# Computed Effects of Fv Mutations on Recognition of a Bacterial Metal-Binding Protein

## The Site and the Starting Design

The target was a bacterial metal-binding protein, and the sequence used may represent only one of its domains. Its binding site posed a mixed chemical problem. Greasy side chains lay beside several acidic ones, an arginine sat among them, and proline-containing loops bordered the helices. A binder therefore had to bury hydrophobic surface without stranding charged groups.

The structures and the binding effects described here were all computed, and none has been confirmed by experiment.

Target sequence: MDTSNPNGRSDDGKLPTVDPVSSDQPEIHGHEVMRMMVESGQAYDADSLQTAVIERFGVTARFCTCSASGMTAAELVVFLDQRGKLTPTDGGFTTTPDKICDH

Starting design, an antibody Fv with VH and VL chains: VH: EVQLVESGGGVVQPGGSLRLSCVASGFTFSSHSMNWVRQAPGKGLEWVAFVSRDGKLKYYAESVRGRFTISRDDSKNTVFLQMDSLRPEDTAIYYCAKVDKTSRRFVSGYYFDHWGQGTLVTVSS VL: QSALTQPASVSGSPGQSITISCTGTTSDNVSLLFVSWYQQHPGKAPKAIIFDVNKRPSGISNRFSGSKFGNTASLTISGLQAEDEADYYCAANLNLIPGLFGGGTKVTVL

This is the structural model for those sequences.
């Protein structure tokens, strides 16, 4: 059991709303998501990656790469898959440091 | 045979409070996130609140943040919406909705696979 | 004020096909990666008729089909029948929450 408080996350109700948001927040580069995956050392499945991205970067976060912007977490995952940045494993998928930047 | 039954609606004055309940059956309640969706008279659907399956992650529409609180009690298969500081614009039918997941290779999507019948909340002076 | 734009109404005669559009704003980064559609008869709760762009829940007639092209999702009702007269809502995901609804389209069967 993680050490979260009994009422949910420590700042219940502080999370962003789901209303459509303007693009005034800085977008998060897909490299940051790949770095998160590498640093965790774990294999992800479709649910666990999307959840991890949301917990790290927030539910309203938008993502970009050099060639795409304004993506949701799910769209970024599809983008990374299409570019060969995700490696299948026995229990899901990972990425590797050599796929981040310059590859 | 999934069933979601809302209750607790009624008429209140502005500034009042209500607590809505939604009792679920026909599925493993603790394995699913739950949501409230409302519909003002003659208007469209508006998402209101979300609670994750373990109860630890909660999200709210901006229009209700700070006034409404979602919670769940898995021992009673029940999700709640505590509504405080009610305003006339909160007048709506409130639906309880169950989320189901669809998976593609590396990504999941979501939809509301079952809805309750709704409970009416009227906020008028 | 919906993130997704739907026409306010669409009509057709029995036996015809109609299509309801659902368009995200191109500059607002609304994703149609996972689109669902809901049917609502007057006085009734919504019912899922399409999920994941083009999949039908069990028990939904194959007269209902979904598609997506670019930033527009579409619901097509073929062989239009009187009981199809209802309101129809598209919805998109914001991450875990499938509640980014369109404004709704009233379908009238002439």
């Amino acid at each position: 059991m993680d050490t979260s408080n009994p009422n949910g996350r420590s700042d219940d109700g502080k999370l962003p709303t789901v209303d459509p948001v303007s693009s005034d927040q800085p977008e998060i580069h897909g490299h940051e998501v790949m770095r998160m995956m590498v640093e965790s050392g774990q294999a992800y499945d479709a649910d666990s990656l999307q959840t991890a991205v949301i917990e790290r970067f927030g539910v309203t976060a938008r993502f970009c790469t050099c060639s795409a912007s304004g993506m949701t977490a799910a769209e970024l995952v599809v983008f990374l898959d299409q570019r060969g940045k995700l490696t299948p494993t026995d229990g899901g998928f990972t990425t590797t440091p050599d796929k981040i930047c310059d590859h | 045979e999934v069933q979601l039954v809302e209750s607790g609606g009624g008429v209140v004055q502005p500034g009042g409070s209500l607590r809505l309940s939604c009792v679920a059956s026909g599925f493993t309640f603790s394995s699913h996130s739950m949501n409230w969706v409302r519909q003002a008279p003659g208007k469209g659907l508006e998402w209101v609140a979300f609670v994750s399956r373990d109860g630890k992650l909660k999200y709210y529409a901006e229009s209700v943040r700070g006034r409404f609180t979602i919670s769940r009690d898995d021992s009673k298969n029940t999700v709640f919406l505590q509504m405080d500081s009610l305003r006339p614009e909160d007048t709506a039918i409130y639906y309880c909705a169950k989320v189901d997941k669809t998976s593609r290779r590396f990504v999941s999507g979501y939809y509301f696979d079952h809805w309750g019948q709704g409970t009416l909340v009227t906020v008028s002076s | 004020q919906s993130a997704l734009t739907q026409p306010a109404s669409v009509s057709g005669s029995p036996g015809q096909s109609i299509t309801i559009s659902c368009t995200g704003t191109t500059s607002d980064n609304v994703s149609l990666l996972f689109v669902s559609w809901y049917q609502q008869h007057p006085g009734k709760a919504p019912k899922a008729i399409i999920f994941d762009v083009n999949k039908r829940p069990s028990g939904i007639s194959n007269r209902f089909s979904g598609s997506k092209f670019g930033n527009t999702a579409s619901l097509t009702i073929s062989g239009l029948q009187a009981e199809d007269e209802a309101d129809y809502y598209c919805a998109a995901n914001l991450n875990l929450i499938p509640g980014l609804f369109g404004g709704g389209t009233k379908v009238t069967v002439l």

Residues were numbered sequentially along each chain. In the starting model, VH CDR-H3 covered the helical part of the site: K101 paired with target D47, R105 paired with target D81, and F106 packed on target D81, L86, P88 and F93. VL lay across target V18, I54, V59, R62, A74 and E75, mainly through CDR-L1 and CDR-L3. Each mutant below was compared with the template, meaning the best design reached by that point.

## VH S108L

S108 sits in CDR-H3. In the template its side chain hydrogen-bonded to target D47, while its backbone hydrogen-bonded to target Q50. The mutation exchanged this small polar residue for a larger hydrophobic one.

In the S108L variant, recognition of the target was predicted to be intact, so the template was kept. L108 packed on target A46 and D47, and the backbone bond to Q50 remained. VH Y60 also gained contacts with target T17 and V18. The new packing probably offset the lost side-chain hydrogen bond.

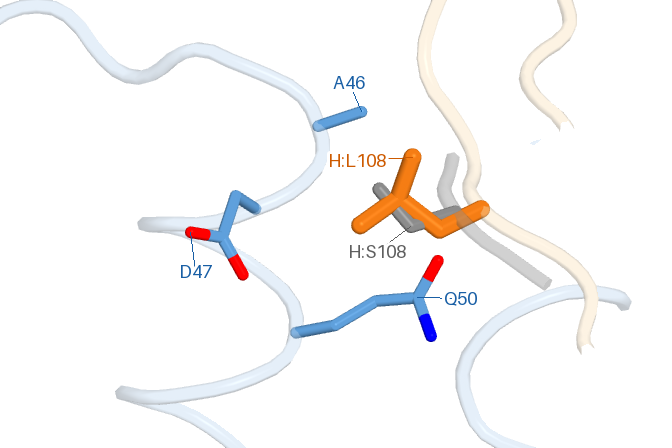
Close-up of VH S108L with target residues A46, D47 and Q50; the old side chain is gray, the new one orange and the target blue. Here and below, any dashes link polar atoms that lie close in one sampled model; the text goes by what most predictions agree on, which may be fewer bonds.

## VL L94S

L94, in CDR-L3, packed on target V18. The mutation put a short hydroxyl-bearing side chain in place of a bulky hydrophobic one.

Consider L94S. Relative to the running best, the affinity of this binder for the target was predicted to be raised, and the mutant became the template. The pose shifted, and S94 hydrogen-bonded to target R62. Elsewhere, VH R53 formed a salt bridge with target D47, VH S108 exchanged its hydrogen bond to D47 for packing on A46, and VL N95 bonded to the backbone of A61. A polar side chain plausibly suited the neighborhood of the arginine better than leucine did.

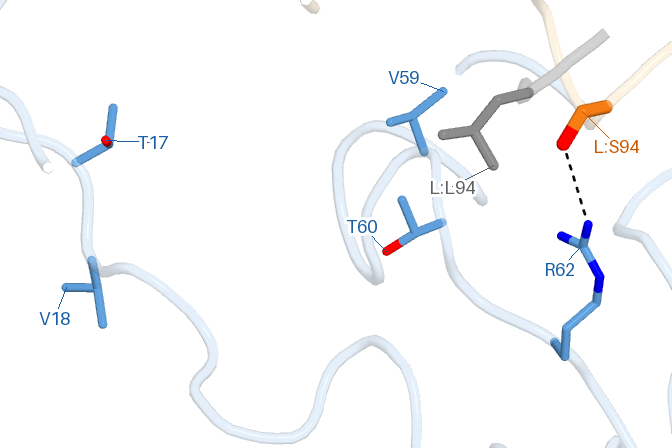
Close-up of VL L94S with target residues T17, V18, V59, T60 and R62.

## VH D100S, VH F106Y and VL I97L

This mutant carried three mutations in the CDR3 loops. D100 had no steady contact with the target. F106 packed on target D81, L86 and F93, and VL I97 packed on target V59.

Record for D100S, F106Y and I97L. Predicted outcome: gain of affinity, and the triple mutant became the template. Y106 kept the packing of F106, L97 touched target V18 as well as V59, and S100 remained without a steady contact. The pose shifted, losing the packing of VH Y59 on target I54 and the salt bridge between VH K101 and target D47. The wider hydrophobic contact of L97 may have helped, but this mutant could not divide the credit among its mutations.

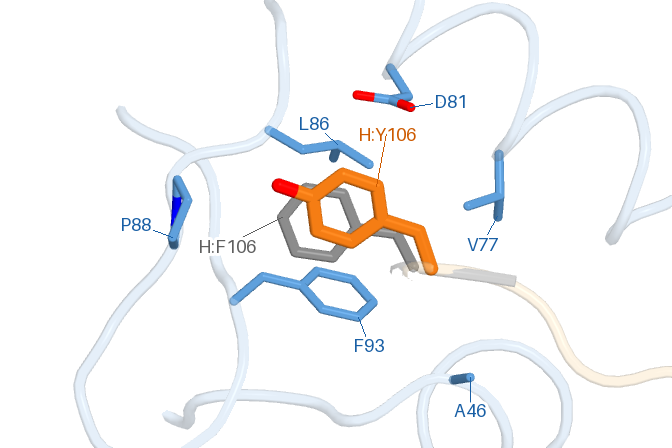
Close-up of VH F106Y with target residues A46, V77, D81, L86, P88 and F93.

## VH K56N, VL D28E and VL F34Y

K56, in CDR-H2, had no steady target contact. In CDR-L1, D28 packed on target V21, and F34 lay only at the margin of target A74.

When K56N, D28E and F34Y were introduced together, the complex with the target was predicted to be much weaker, and the template stayed as it was. N56 and Y34 made no steady contacts, and E28 merely grazed target R62. The pose shifted: VH K101 regained its salt bridge with target D47, but VH R53 lost its own to the same residue, and VL L96 no longer packed on T51. The contacts did not show which mutation was responsible.

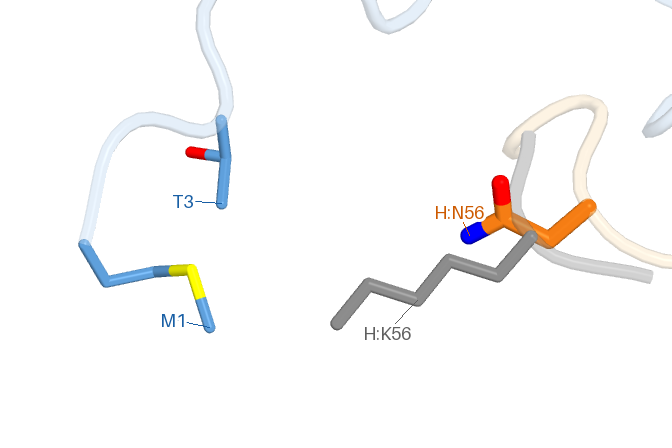
Close-up of VH K56N with target residues M1 and T3.

## VL L97M

L97, in CDR-L3, packed on target V18 and V59. The mutation replaced its branched side chain with a longer, unbranched one that was still hydrophobic.

In the L97M variant, recognition of the target was predicted to be far poorer, and the template was retained. M97 made only a marginal contact with V59. VH E62 packed on target T17 and VH K101 paired with target D47, but the R53–D47 salt bridge, the packing of VH L57 on E55 and that of VL L96 on T51 all disappeared. Reduced hydrophobic coverage of the two valines was a likely contributor.

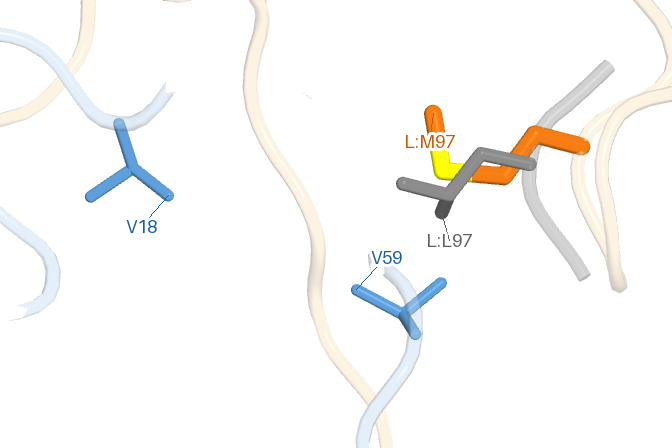
Close-up of VL L97M with target residues V18 and V59.

## VL L33D, VL F34Y and VL L96V

L33, in CDR-L1, packed on target A74, E75 and V78. Its neighbor F34 lightly touched A74, while L96, in CDR-L3, packed on target Q50, T51 and I54.

Consider L33D, F34Y and L96V. Relative to the running best, the affinity of this binder for the target was predicted to be greatly lowered, and the template did not change. The model gave no reliable placement, so the new contacts could not be described. An aspartate near target E75 would be expected to bring like charges together, although the effects of the three mutations could not be separated.

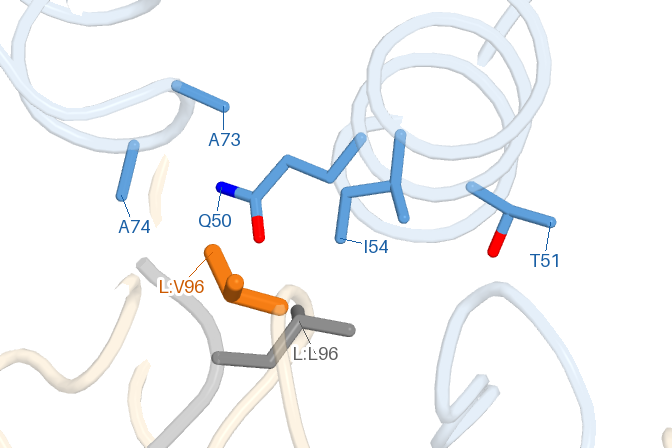
Close-up of VL L96V with target residues Q50, T51, I54, A73 and A74.

## VH Y106I

Y106, in CDR-H3, packed on target D81, L86 and F93. Isoleucine kept a hydrophobic side chain there but removed the aromatic ring and its hydroxyl.

Record for Y106I. Predicted outcome: large loss of affinity, with the template carried on unchanged. No dependable pose emerged from which to read the contacts of I106. The loss of the aromatic ring was a plausible cause.

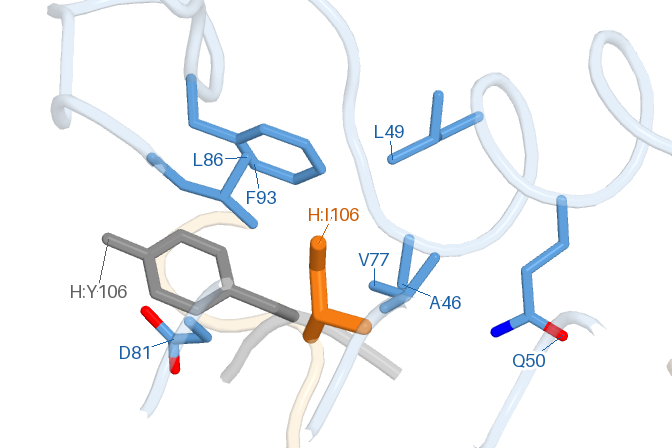
Close-up of VH Y106I with target residues A46, L49, Q50, V77, D81, L86 and F93.

## VH R105I, VH Y106K and VL L97I

R105 formed a salt bridge with target D81, and its neighbor Y106 packed on D81, L86 and F93. On the other chain, L97 packed on target V18 and V59.

When R105I, Y106K and L97I were introduced together, the complex with the target was predicted to be far weaker, and the template stood. The binder could not be placed with confidence, leaving its contacts unresolved. R105I removed the positive charge that had faced D81, a likely source of some of the loss, but no single mutation could be held responsible.

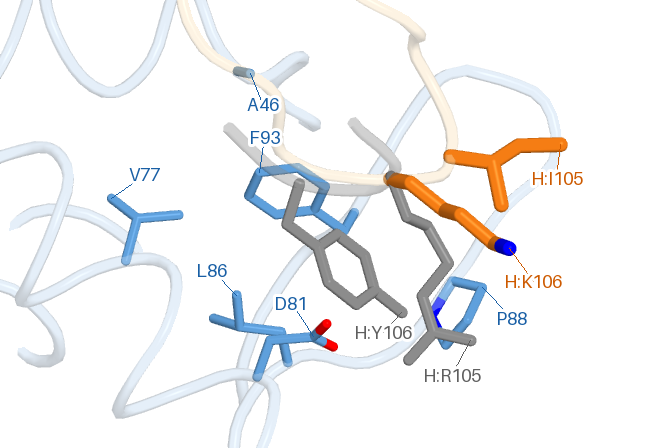
Close-up of VH R105I and Y106K with target residues A46, V77, D81, L86, P88 and F93.

## VH Y106F

This mutation removed only the hydroxyl group of Y106, leaving a ring able to pack on target D81, L86 and F93. It also restored the residue of the starting design, now in the context of the later template.

In the Y106F variant, recognition of the target was predicted to be poorer, and the template was kept. F106 packed on the same three residues as before. The preference for tyrosine over phenylalanine was thus isolated at this position, but the contacts did not explain it. The loss of a polar group may have mattered.

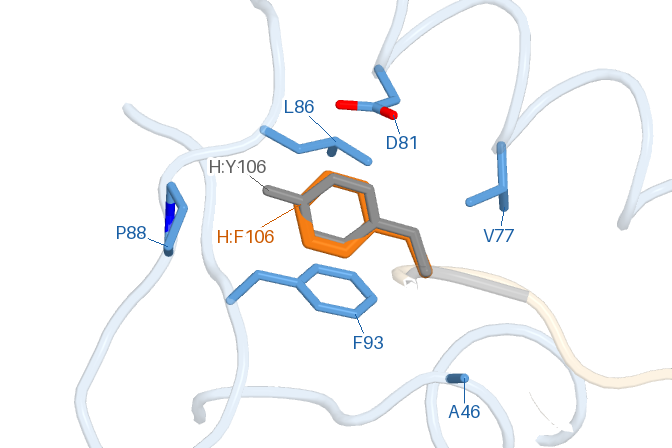
Close-up of VH Y106F with target residues A46, V77, D81, L86, P88 and F93.

## VL N95V

N95, in CDR-L3, packed on target I54 and V59, and its side chain hydrogen-bonded to the backbone of V59, A61 and A73. Valine could still offer hydrophobic contact, but not side-chain hydrogen bonds.

Consider N95V. Relative to the running best, the affinity of this binder for the target was predicted to be greatly lowered, so the template remained in place. The modelled arrangement was too uncertain to assign contacts to V95. Loss of the asparagine's hydrogen bonds was the most direct likely explanation.

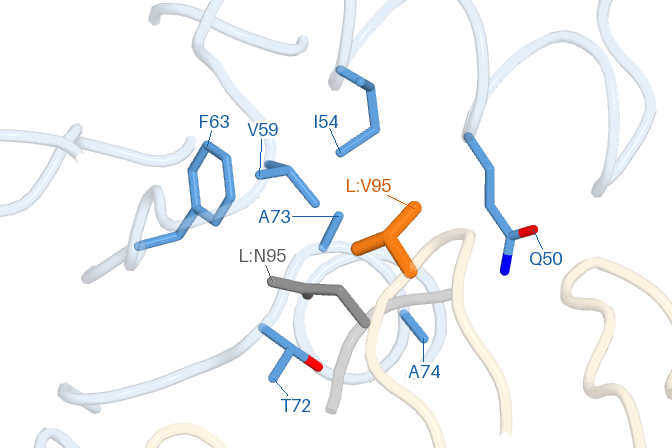
Close-up of VL N95V with target residues Q50, I54, V59, F63, T72, A73 and A74.

## VH K56L

K56, in CDR-H2, was tested here on its own. It had no steady target contact in the template, and the mutation replaced its positive charge with a hydrophobic side chain.

Record for K56L. Predicted outcome: loss of affinity, and the template was not replaced. L56 made no steady contact either, although the pose shifted. The direct contacts at this position therefore left the result unexplained.

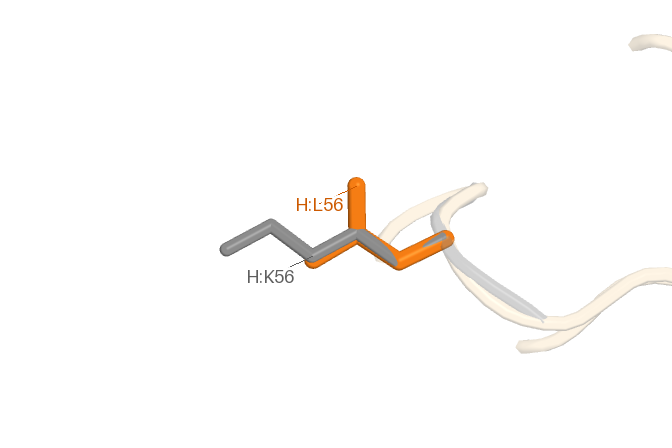
Close-up of VH K56L, with the old binder laid onto the new pose and no target residue close enough to be drawn.

## VL D28L, VL L33A and VL S94L

In CDR-L1, D28 packed on target V21 and L33 packed on A74, E75 and V78. In CDR-L3, S94 hydrogen-bonded to target R62, and S94L restored the leucine of the starting design.

When D28L, L33A and S94L were introduced together, the complex with the target was predicted to be much weaker, and the template was unaltered. The model did not settle on a trustworthy pose. Leucine at position 94 could not replace the side-chain hydrogen bond to R62, a plausible contribution, but the other two mutations may also have mattered.

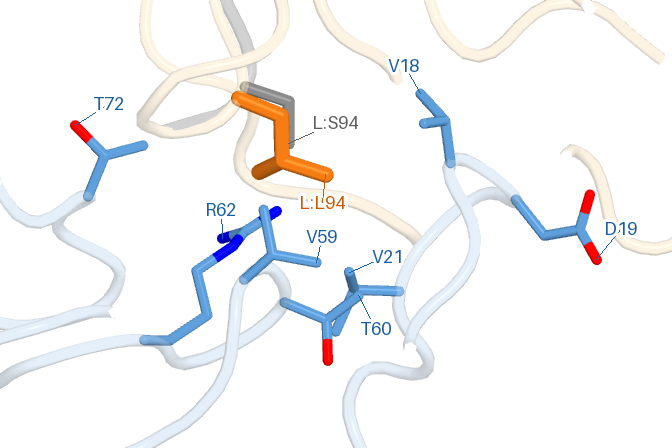
Close-up of VL S94L with target residues V18, D19, V21, V59, T60, R62 and T72.

## VH R105H

R105, in CDR-H3, formed a salt bridge with target D81. Histidine is smaller than arginine and is usually largely uncharged near neutral pH.

In the R105H variant, recognition of the target was predicted to be far poorer, and the template was preserved. H105 had no steady contact. The pose shifted, and the salt bridge from VH R53 to target D47 and the packing of VH L57 on E55 were also lost. Weaker charge pairing with D81 probably contributed.

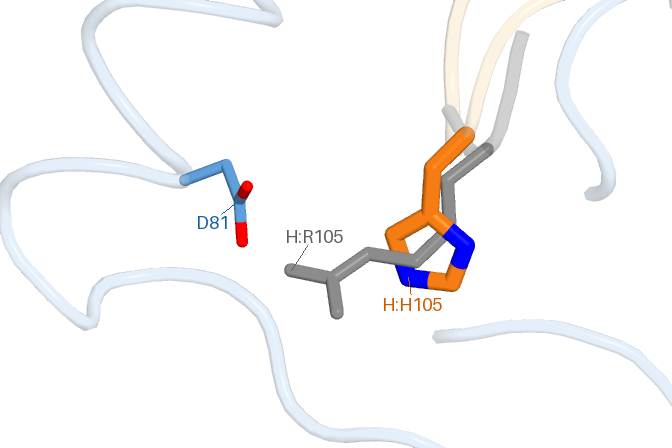
Close-up of VH R105H with target residue D81.

## VH S103I

S103, in CDR-H3, had no steady target contact. The mutation introduced a larger, hydrophobic side chain.

Consider S103I. Relative to the running best, the affinity of this binder for the target was predicted to be raised, and the mutant became the template. I103 itself made only a slight contact with target A46. Elsewhere, VH K101 formed a salt bridge with target D47, R105 added packing on D81, and the S108 side chain hydrogen-bonded to the backbone of D47. These additional contacts may have accounted for more of the gain than I103's own contact.

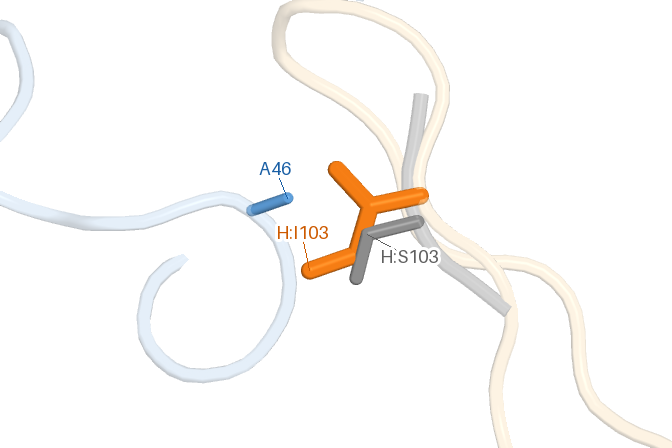
Close-up of VH S103I with target residue A46.

## VH L57N, VH Y59L and VL L96I

In CDR-H2, L57 packed on target E55 and Y59 packed on P16 and V59. In CDR-L3, L96 packed on target Q50, T51 and I54.

Record for L57N, Y59L and L96I. Predicted outcome: large loss of affinity, and the template was retained. N57 had no steady contact, L59 kept only V59, and I96 packed on I54 and V59. The pose shifted, and VH S108 now bonded to the side chain of target D47 rather than its backbone, losing its packing on A46. R105 also lost its packing on D81. Reduced packing was a reasonable explanation, but the mutations could not be ranked.

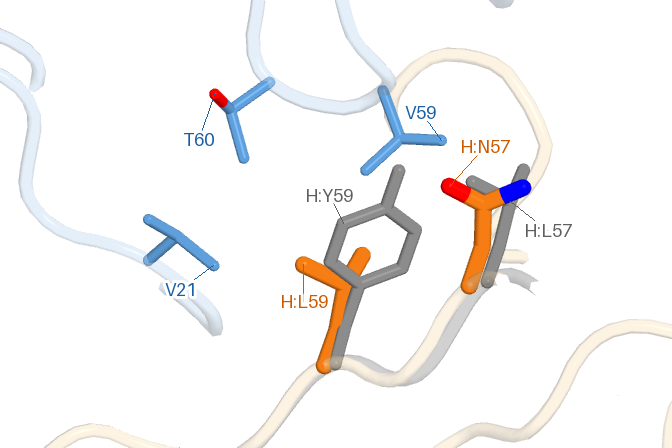
Close-up of VH L57N and Y59L, with the old binder laid onto the new pose, and target residues V21, V59 and T60.

## VL S94N

S94 now packed on target P20, hydrogen-bonded to its backbone and also bonded to target R62. Asparagine is larger but still polar.

When S94N was introduced, the complex with the target was predicted to be no different in strength, and the template stayed. N94 kept the hydrogen bond to R62 but lost both contacts with P20. Retention of the polar interaction with the arginine may have been enough.

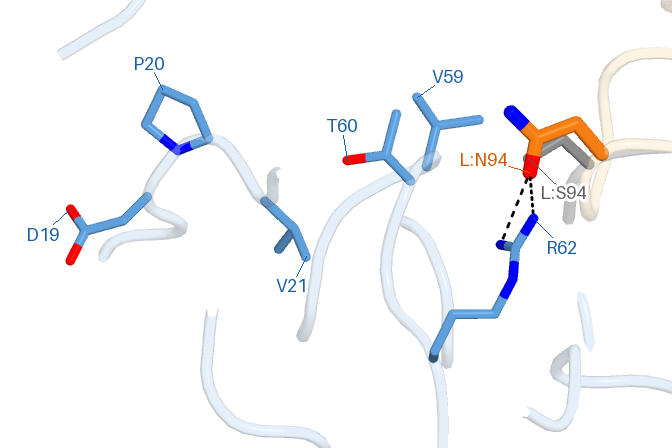
Close-up of VL S94N with target residues D19, P20, V21, V59, T60 and R62.

## VL S31N

S31, in CDR-L1, packed on target E75 and hydrogen-bonded to it. The mutation enlarged the side chain while keeping it polar.

In the S31N variant, recognition of the target was predicted to be far poorer, and the template was unchanged. N31 still packed on E75 but no longer formed the hydrogen bond. That loss was the likeliest visible cause.

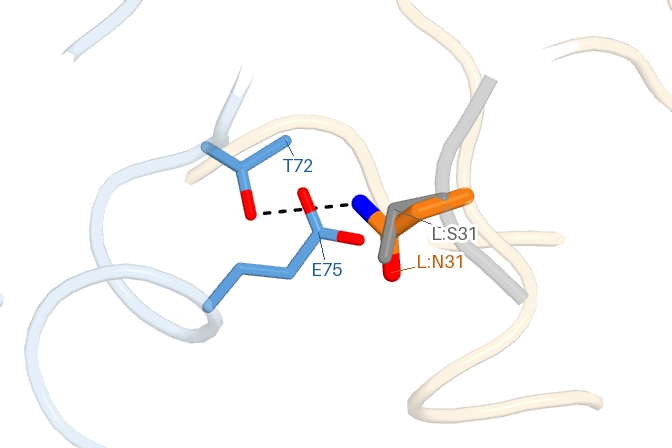
Close-up of VL S31N with target residues T72 and E75.

## VH D54Q, VL N54S and VL S94N

D54 in CDR-H2 and N54 in CDR-L2 had no steady target contacts. S94 again packed on target P20, bonded to its backbone and hydrogen-bonded to R62.

Consider D54Q, N54S and S94N. Relative to the running best, the affinity of this binder for the target was predicted to be neither raised nor lowered, so the template was kept. Q54 and S54 remained without steady contacts, while N94 preserved all the contacts of S94. The pose shifted, and VH K56 packed on target E55 and formed a salt bridge with it. The contacts did not show why this addition brought no predicted gain.

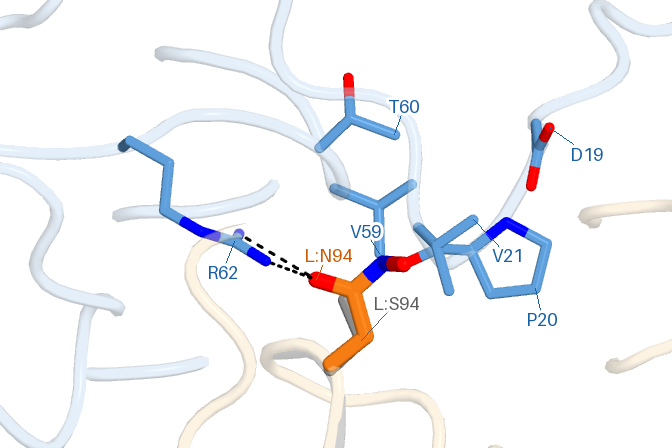
Close-up of VL S94N, from the mutant also carrying VH D54Q and VL N54S, with target residues D19, P20, V21, V59, T60 and R62.

## The Final Design

The overall best design was the S103I mutant. Relative to the start, it carried VH D100S, S103I and F106Y together with VL L94S and I97L. Its predicted affinity was far better than that of the starting design, although the modelled interface was only moderately certain.

Final design, VH and VL: VH: EVQLVESGGGVVQPGGSLRLSCVASGFTFSSHSMNWVRQAPGKGLEWVAFVSRDGKLKYYAESVRGRFTISRDDSKNTVFLQMDSLRPEDTAIYYCAKVSKTIRRYVSGYYFDHWGQGTLVTVSS VL: QSALTQPASVSGSPGQSITISCTGTTSDNVSLLFVSWYQQHPGKAPKAIIFDVNKRPSGISNRFSGSKFGNTASLTISGLQAEDEADYYCAANSNLLPGLFGGGTKVTVL

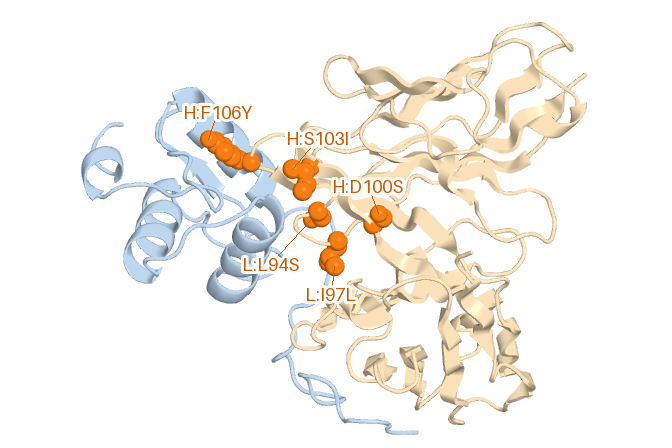
The whole final complex, with the target in pale blue, the binder in pale orange and the side chains that differ from the start as orange spheres.

## What This Target Wants from a Binder

The predictions favored a positively charged CDR-H3 beside the target's acids. R105 faced D81, and histidine there was much poorer. K101 and R53 both paired with D47 in the final model, though neither was mutated. At VH 106, tyrosine was preferred: phenylalanine was poorer, and isoleucine was far poorer.

VL supplied hydrophobic packing and selective hydrogen bonds. Leucine was favored over methionine at position 97, against V18 and V59. N95 was worth keeping for its hydrogen bonds to the target backbone, and S31 for its bond to E75. Near R62, position 94 favored a small polar side chain, with serine and asparagine predicted to be equivalent and leucine poorer.

Other lessons were less certain. Isoleucine was favored at VH 103 despite its slight contact, and K56 was better kept than changed to leucine, for reasons the contacts did not reveal. VH 108 tolerated leucine in the starting design. Changes to VH L57 and Y59, and to VL D28, L33, F34 and L96, appeared only in combinations that lowered predicted affinity, so their separate effects remain unknown. The predictions favored caution there, and argued most clearly against weakening the positive charge at VH 105, losing the aromatic ring at VH 106 or removing the hydrogen-bonding side chain at VL 95.